Researcher: The target is a DUF4248 domain-containing protein from Bacteroides.

Target sequence: MDEEFKIRVYAKVELAQLYSPYLTPEGALRKLQKWIRRNPSLSRELYRGPEGKNEQAFSKRQVELLTRYLDTP

Starting nanobody, numbered sequentially along the chain: QVQLQESGGGLVQPGGSLRLSCAASGSTFPIGRMGWYRQVPGKERELVATIGAGGNRRFADSARGRFTISRGNAKNTVYLQMNNLKPEDTAVYYCWSREMNASAEPTWGQGTQVTVSS

Modeller: Every structure and binding outcome here comes from a prediction, not a measurement.

Researcher: Is G to S at position 32, in the binder's CDR1, an upgrade?

Modeller: No, more of a sidegrade in the prediction. G32 only grazes target L70, whereas serine rests against it. Binder R33 also gains a salt bridge to target D71, but the added contacts bring no clear benefit, so the starting design remains the parent.

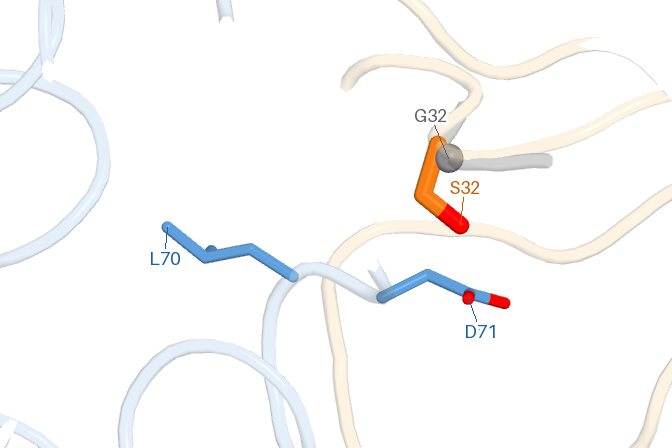
G to S at position 32 near L70 and D71, with the old side chain gray, the new one orange and target residues blue. Throughout, dashed lines are the polar contacts of just the one model drawn; the text goes by what most predictions agree on, which may be fewer bonds.

Researcher: Is T to Y at position 28, with R to E at position 98, harmful or helpful to the complex?

Modeller: Harmful, as modelled, with no reliable pose. In the parent, the backbone of CDR1's T28 hydrogen-bonds to target R38. CDR3's R98 bonds to the target's R68 backbone and forms a salt bridge with D71. Glutamate could repel that aspartate, though either edit may be responsible.

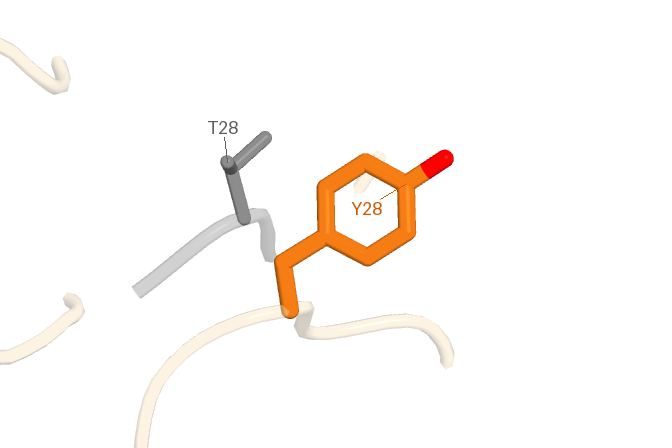
T to Y at position 28, with no target residue near enough to draw.

Researcher: What does R to I at position 33 do to affinity?

Modeller: It reduces predicted affinity, and the placement becomes uncertain. Binder R33 lies against target D71 and hydrogen-bonds to T72. Isoleucine has no polar side-chain group and probably suits this polar patch poorly.

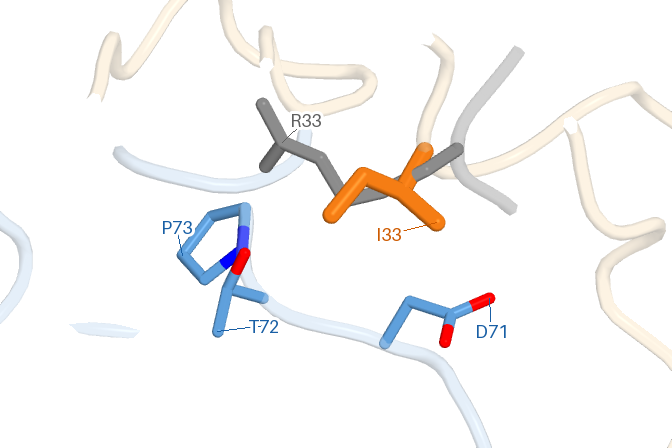
R to I at position 33, beside target D71, T72 and P73.

Researcher: With G to L at position 32 and R to F at position 33, would the binder hold on more firmly?

Modeller: No, less firmly, by prediction, and without a dependable pose. Leucine adds bulk near target L70, while phenylalanine cannot supply arginine's side-chain hydrogen bonding. Their effects can't be separated.

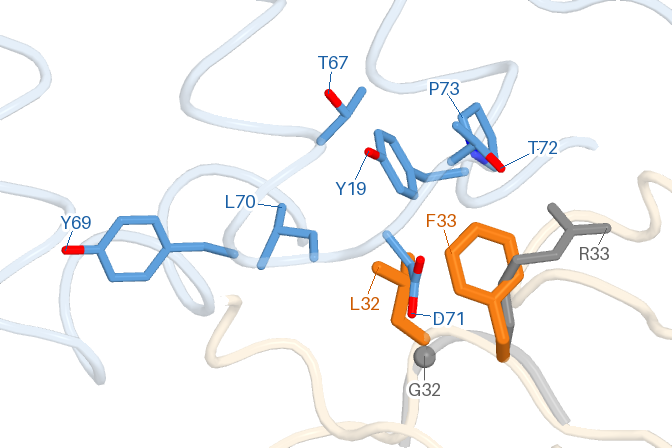
G to L at position 32 and R to F at position 33, overlaid on the parent's pose near target L70, D71 and T72.

Researcher: How would M to F at position 100, plus A to P at position 102, change engagement with the target?

Modeller: The pair weakens predicted engagement and leaves the pose unsettled. In the parent's CDR3, M100 nestles against target W35 and L70, and A102 against Y69. A rigid ring might fit worse than flexible methionine, or proline might constrain the loop.

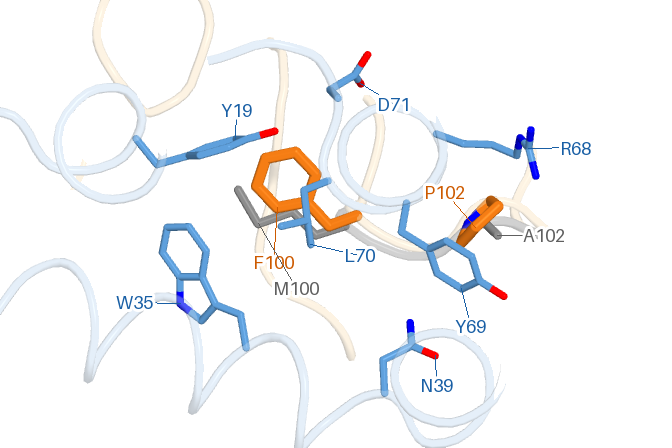
M to F at position 100 and A to P at position 102, overlaid on the parent's pose near target W35, Y69 and L70.

Researcher: What's N to S at position 101 likely to do to binding?

Modeller: Likely enhance it, the prediction says. Both residues make a main-chain hydrogen bond with the backbone of target Y69. With serine, binder F29 also meets target R38, and the M100 backbone bonds to target N39. The smaller side chain may let the loops settle closer. This candidate becomes the parent.

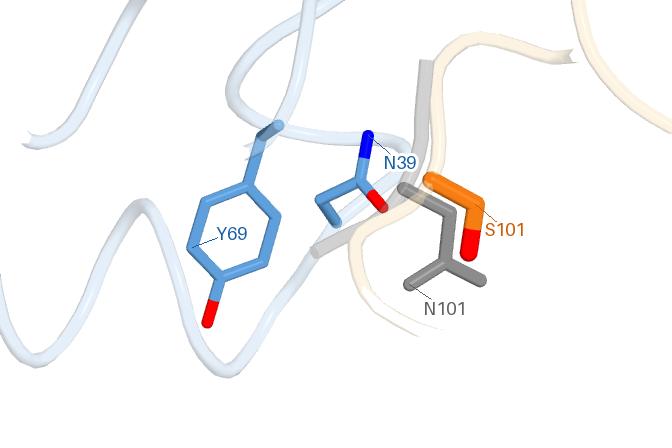
N to S at position 101, near target N39 and Y69.

Researcher: Is M to F at position 100, with S to T at position 101, an upgrade?

Modeller: No, a predicted downgrade, with no trustworthy pose. Binder M100 now sits against target Y19, W35 and L70, and S101 pairs with the Y69 backbone. Phenylalanine may crowd that hydrophobic cluster, but threonine's branching could matter too.

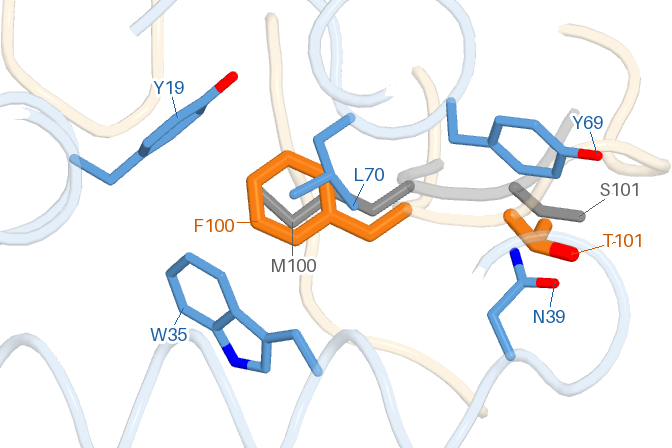
M to F at position 100 and S to T at position 101, near target Y19, W35, Y69 and L70.

Researcher: Is S to F at position 101 harmful or helpful?

Modeller: Harmful, in the model. The backbone bond to target Y69 disappears, and the ring only brushes N39 and Y69. Binder R98 also loses its bond to the target's R68 backbone, suggesting that the bulk displaces the loop.

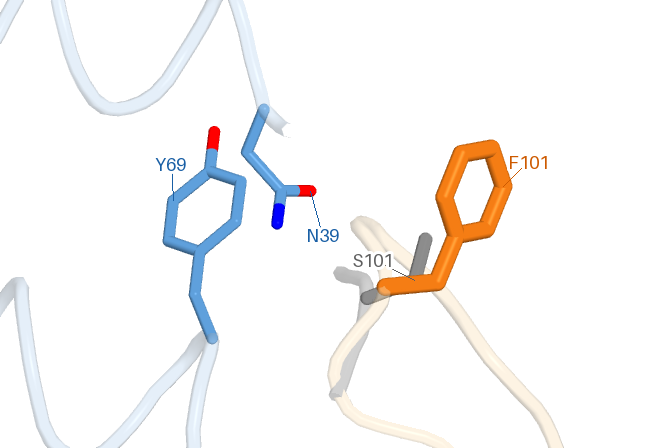
S to F at position 101, beside target N39 and Y69.

Researcher: What does S to G at position 101 do to affinity?

Modeller: It sharply reduces predicted affinity, and no convincing pose emerges. So smaller isn't always better here. Glycine could in principle keep the backbone bond to target Y69, but may leave the loop too flexible to hold it.

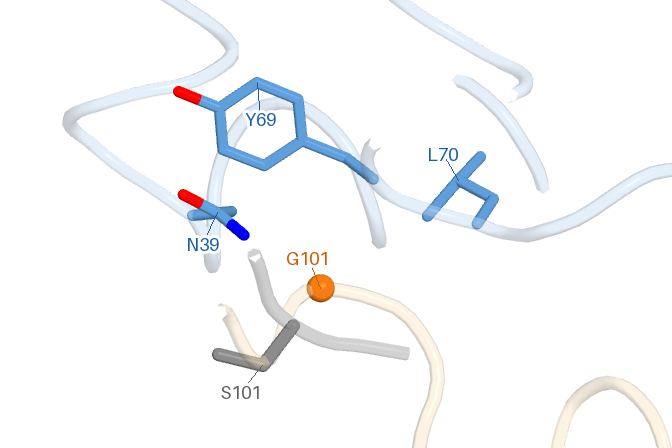
S to G at position 101, near target N39, Y69 and L70.

Researcher: With N to T at position 56 and E to S at position 99, would the binder grip more firmly?

Modeller: No, less firmly, as computed. In CDR2, N56 hydrogen-bonds to the backbone of target E3. Threonine merely leans on E3, though the backbone bond to target P73 survives. Binder position 99 skims target Y69 either way. The lost bond could matter, but neither edit is isolated.

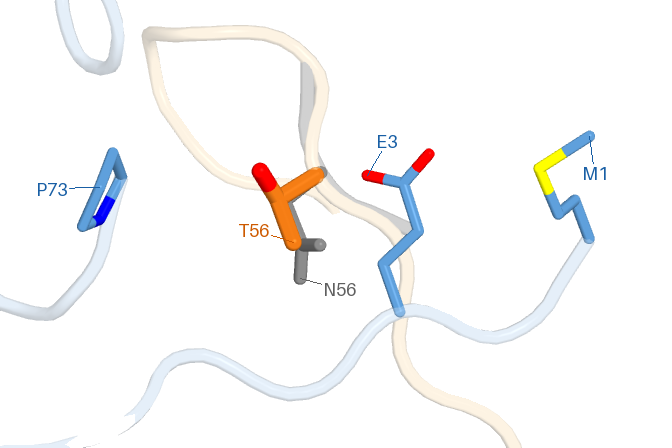
N to T at position 56, near target M1, E3 and P73.

Researcher: How would A to G at position 102 change engagement?

Modeller: It strengthens predicted engagement. Alanine's packing against target Y69 gives way to a backbone-to-backbone hydrogen bond, perhaps because glycine allows a closer approach. The gain comes even though binder N56 and R98 lose their bonds to the target's E3 and R68 backbones. This is the new parent.

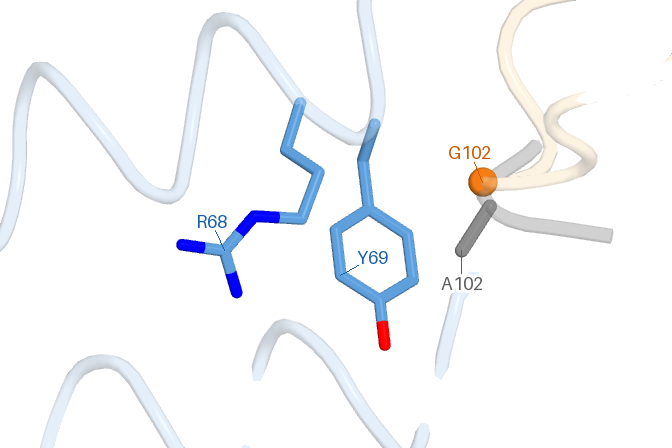
A to G at position 102, beside target R68 and Y69.

Researcher: What are A to V at position 53 and N to V at position 56 likely to do?

Modeller: Likely enhance binding, as modelled. In CDR2, A53 hardly reaches the target, whereas V53 packs against its aromatic Y19 and W35. V56 keeps asparagine's contact with target P73, adds a backbone bond to it and touches E3. Binder R57 gains a salt bridge to E3 as well. Better nonpolar packing is a plausible reason, and both edits carry forward.

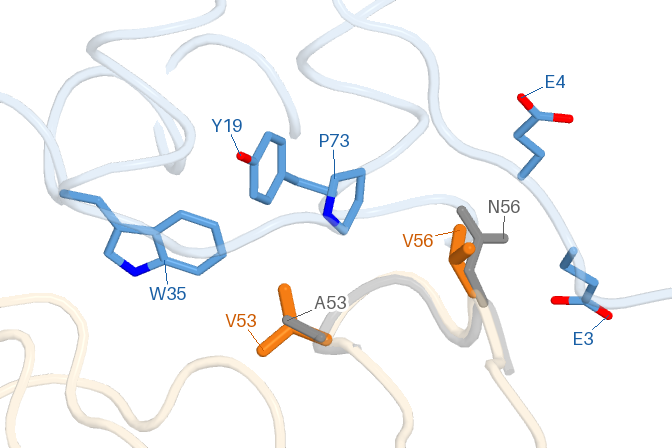
A to V at position 53 and N to V at position 56, near target E3, Y19, W35 and P73.

Researcher: Is G to P at position 102 an upgrade?

Modeller: No, a predicted downgrade. In this parent, G102 only grazes target N39, R68 and Y69. Proline packs against Y69, so lost contact doesn't explain the result. Its restricted backbone may suit the loop poorly.

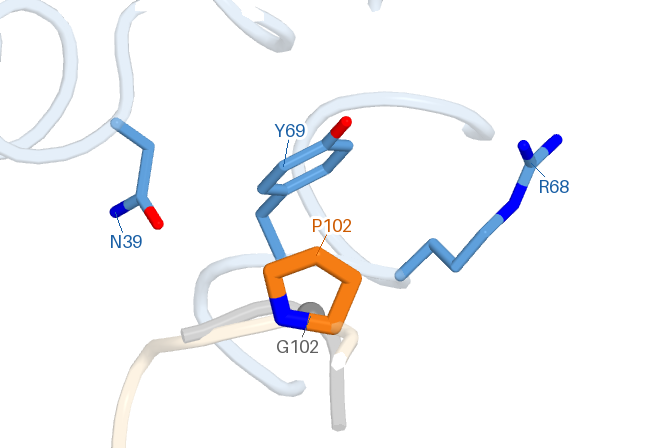
G to P at position 102, near target N39, R68 and Y69.

Researcher: Is V to W at position 56, with R to Q at position 58, harmful or helpful?

Modeller: Neither; roughly neutral in the prediction. Tryptophan keeps valine's contacts and extends to target E4, F5 and L18, while binder position 58 stays peripheral. Binder R57 loses its packing and salt bridge with target E3, possibly offsetting the larger footprint. The parent stays.

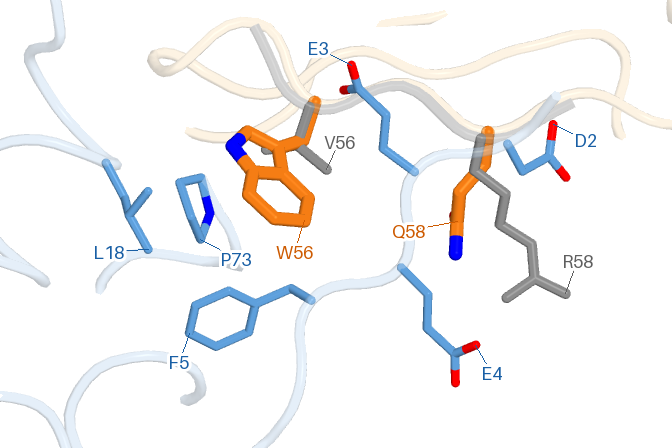
V to W at position 56 and R to Q at position 58, near target D2, E3, F5, L18 and P73.

Researcher: What do F to L at position 29 and R to K at position 33 do to affinity?

Modeller: They greatly reduce predicted affinity. CDR1's F29 lies against target R38 and N39, but leucine scarcely reaches R38. Lysine keeps the charge and most of arginine's contacts, yet loses the bond to the target's T72 backbone. Both edits look conservative, and either could be costly.

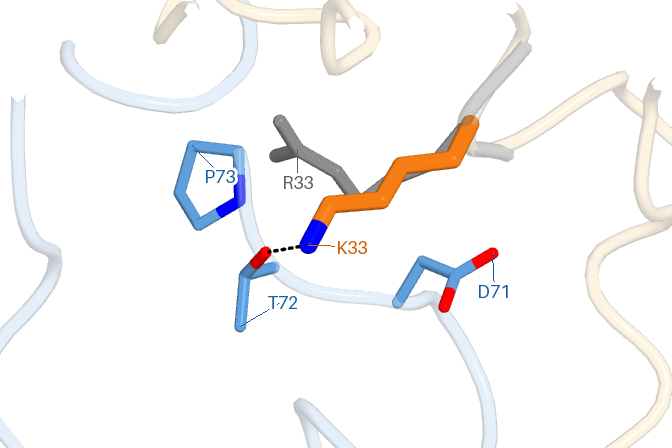
R to K at position 33, beside target D71, T72 and P73.

Researcher: With G to N at position 54, would the binder hold on more firmly?

Modeller: No, far less firmly, by prediction, with no reliable placement. CDR2's G54 bonds backbone to backbone with P73, the last residue of the target chain. That close approach may leave no room for a side chain.

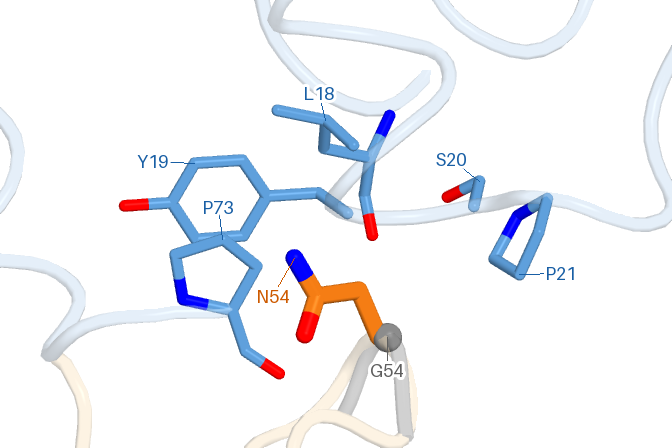
G to N at position 54, overlaid on the parent's pose near target L18, Y19 and P73.

Researcher: How would V to A at position 53, plus S to N at position 101, change engagement?

Modeller: Predicted engagement is about unchanged. Alanine gives up packing on target Y19 and W35 but makes a backbone bond with P73, and asparagine keeps the bond to Y69. Binder R57 loses its salt bridge to target E3. The contacts don't explain why undoing these earlier edits makes so little difference. The parent stays.

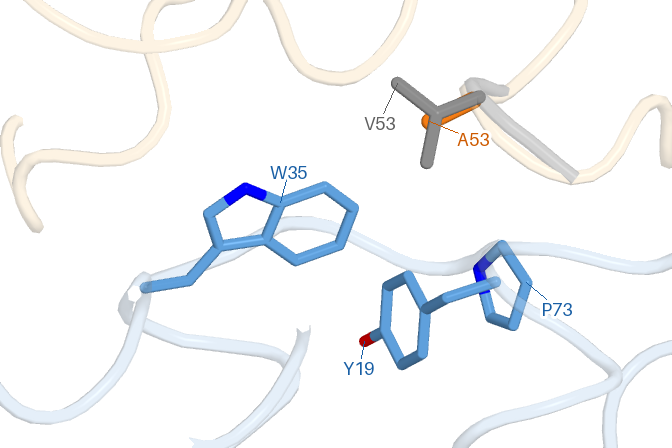
V to A at position 53, near target Y19, W35 and P73.

Researcher: What are R to G at position 98 and G to R at position 102 likely to do?

Modeller: Likely diminish binding greatly, and the predicted pose is unreliable. Glycine removes the salt bridge to target D71, while the new arginine brings bulk and positive charge near target R68. Either could contribute.

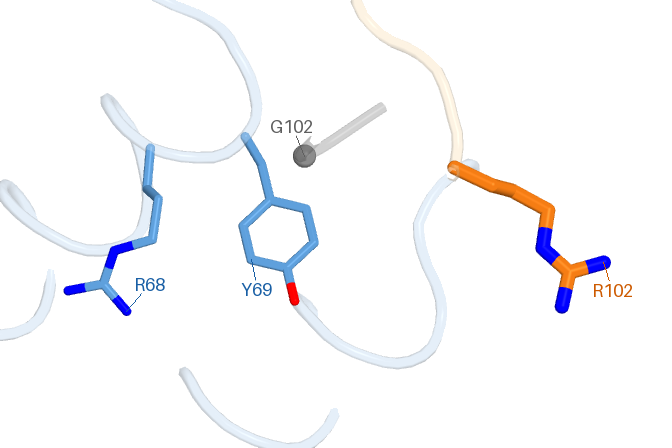
G to R at position 102, overlaid on the parent's pose beside target R68 and Y69.

Researcher: Is R to Y at position 33, with G to F at position 54, an upgrade?

Modeller: No, a large predicted downgrade, without a credible pose. Tyrosine probably can't reproduce arginine's bonding around target D71 and T72, and phenylalanine may obstruct the approach to P73.

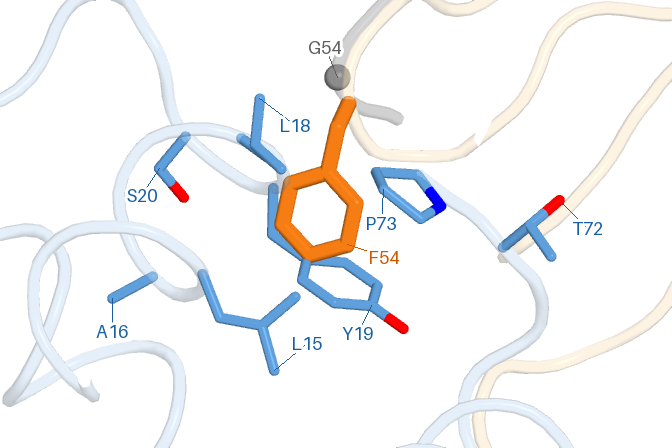
G to F at position 54, overlaid on the parent's pose near target L18, Y19, T72 and P73.

Researcher: Which design comes out best?

Modeller: The one carrying V53, V56, S101 and G102. It has a confidently modelled interface and is predicted to bind far better than the start.

Its sequence: QVQLQESGGGLVQPGGSLRLSCAASGSTFPIGRMGWYRQVPGKERELVATIGVGGVRRFADSARGRFTISRGNAKNTVYLQMNNLKPEDTAVYYCWSREMSGSAEPTWGQGTQVTVSS

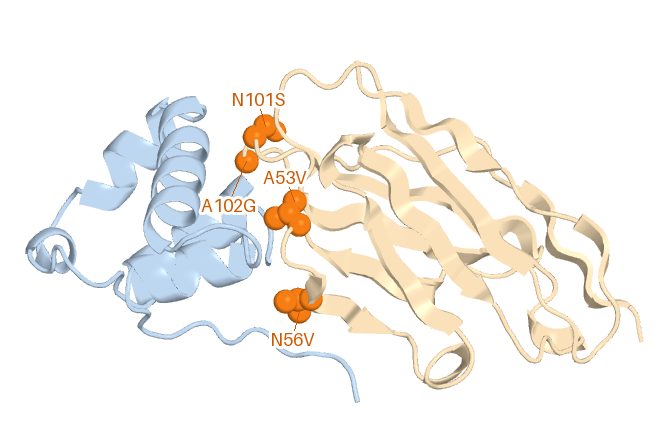
The final complex, with the target pale blue, the binder pale orange and side chains that differ from the start as orange spheres.

Researcher: What does this target want from a binder?

Modeller: The predictions favor arginines at binder positions 33 and 98 facing target D71, with R33 also bonding to T72. Binder R57 and framework R64 pair with the target's acidic E3 and D2. Flexible, nonpolar M100 covers target W35 and L70, and aromatic F29 lies against R38 and N39.

They also favor close backbone contact: G54 at target P73, and a small polar residue at 101, preferably serine, at target Y69, followed by G102. Valines suit binder positions 53 and 56, though alanine and tryptophan, respectively, are tolerated in paired edits.

Avoid side chains at 54, glycine or a large ring at 101, proline at 102 and replacing R33. Candidates that alter F29, R98 or M100 also fare worse in the predictions, though always alongside another edit.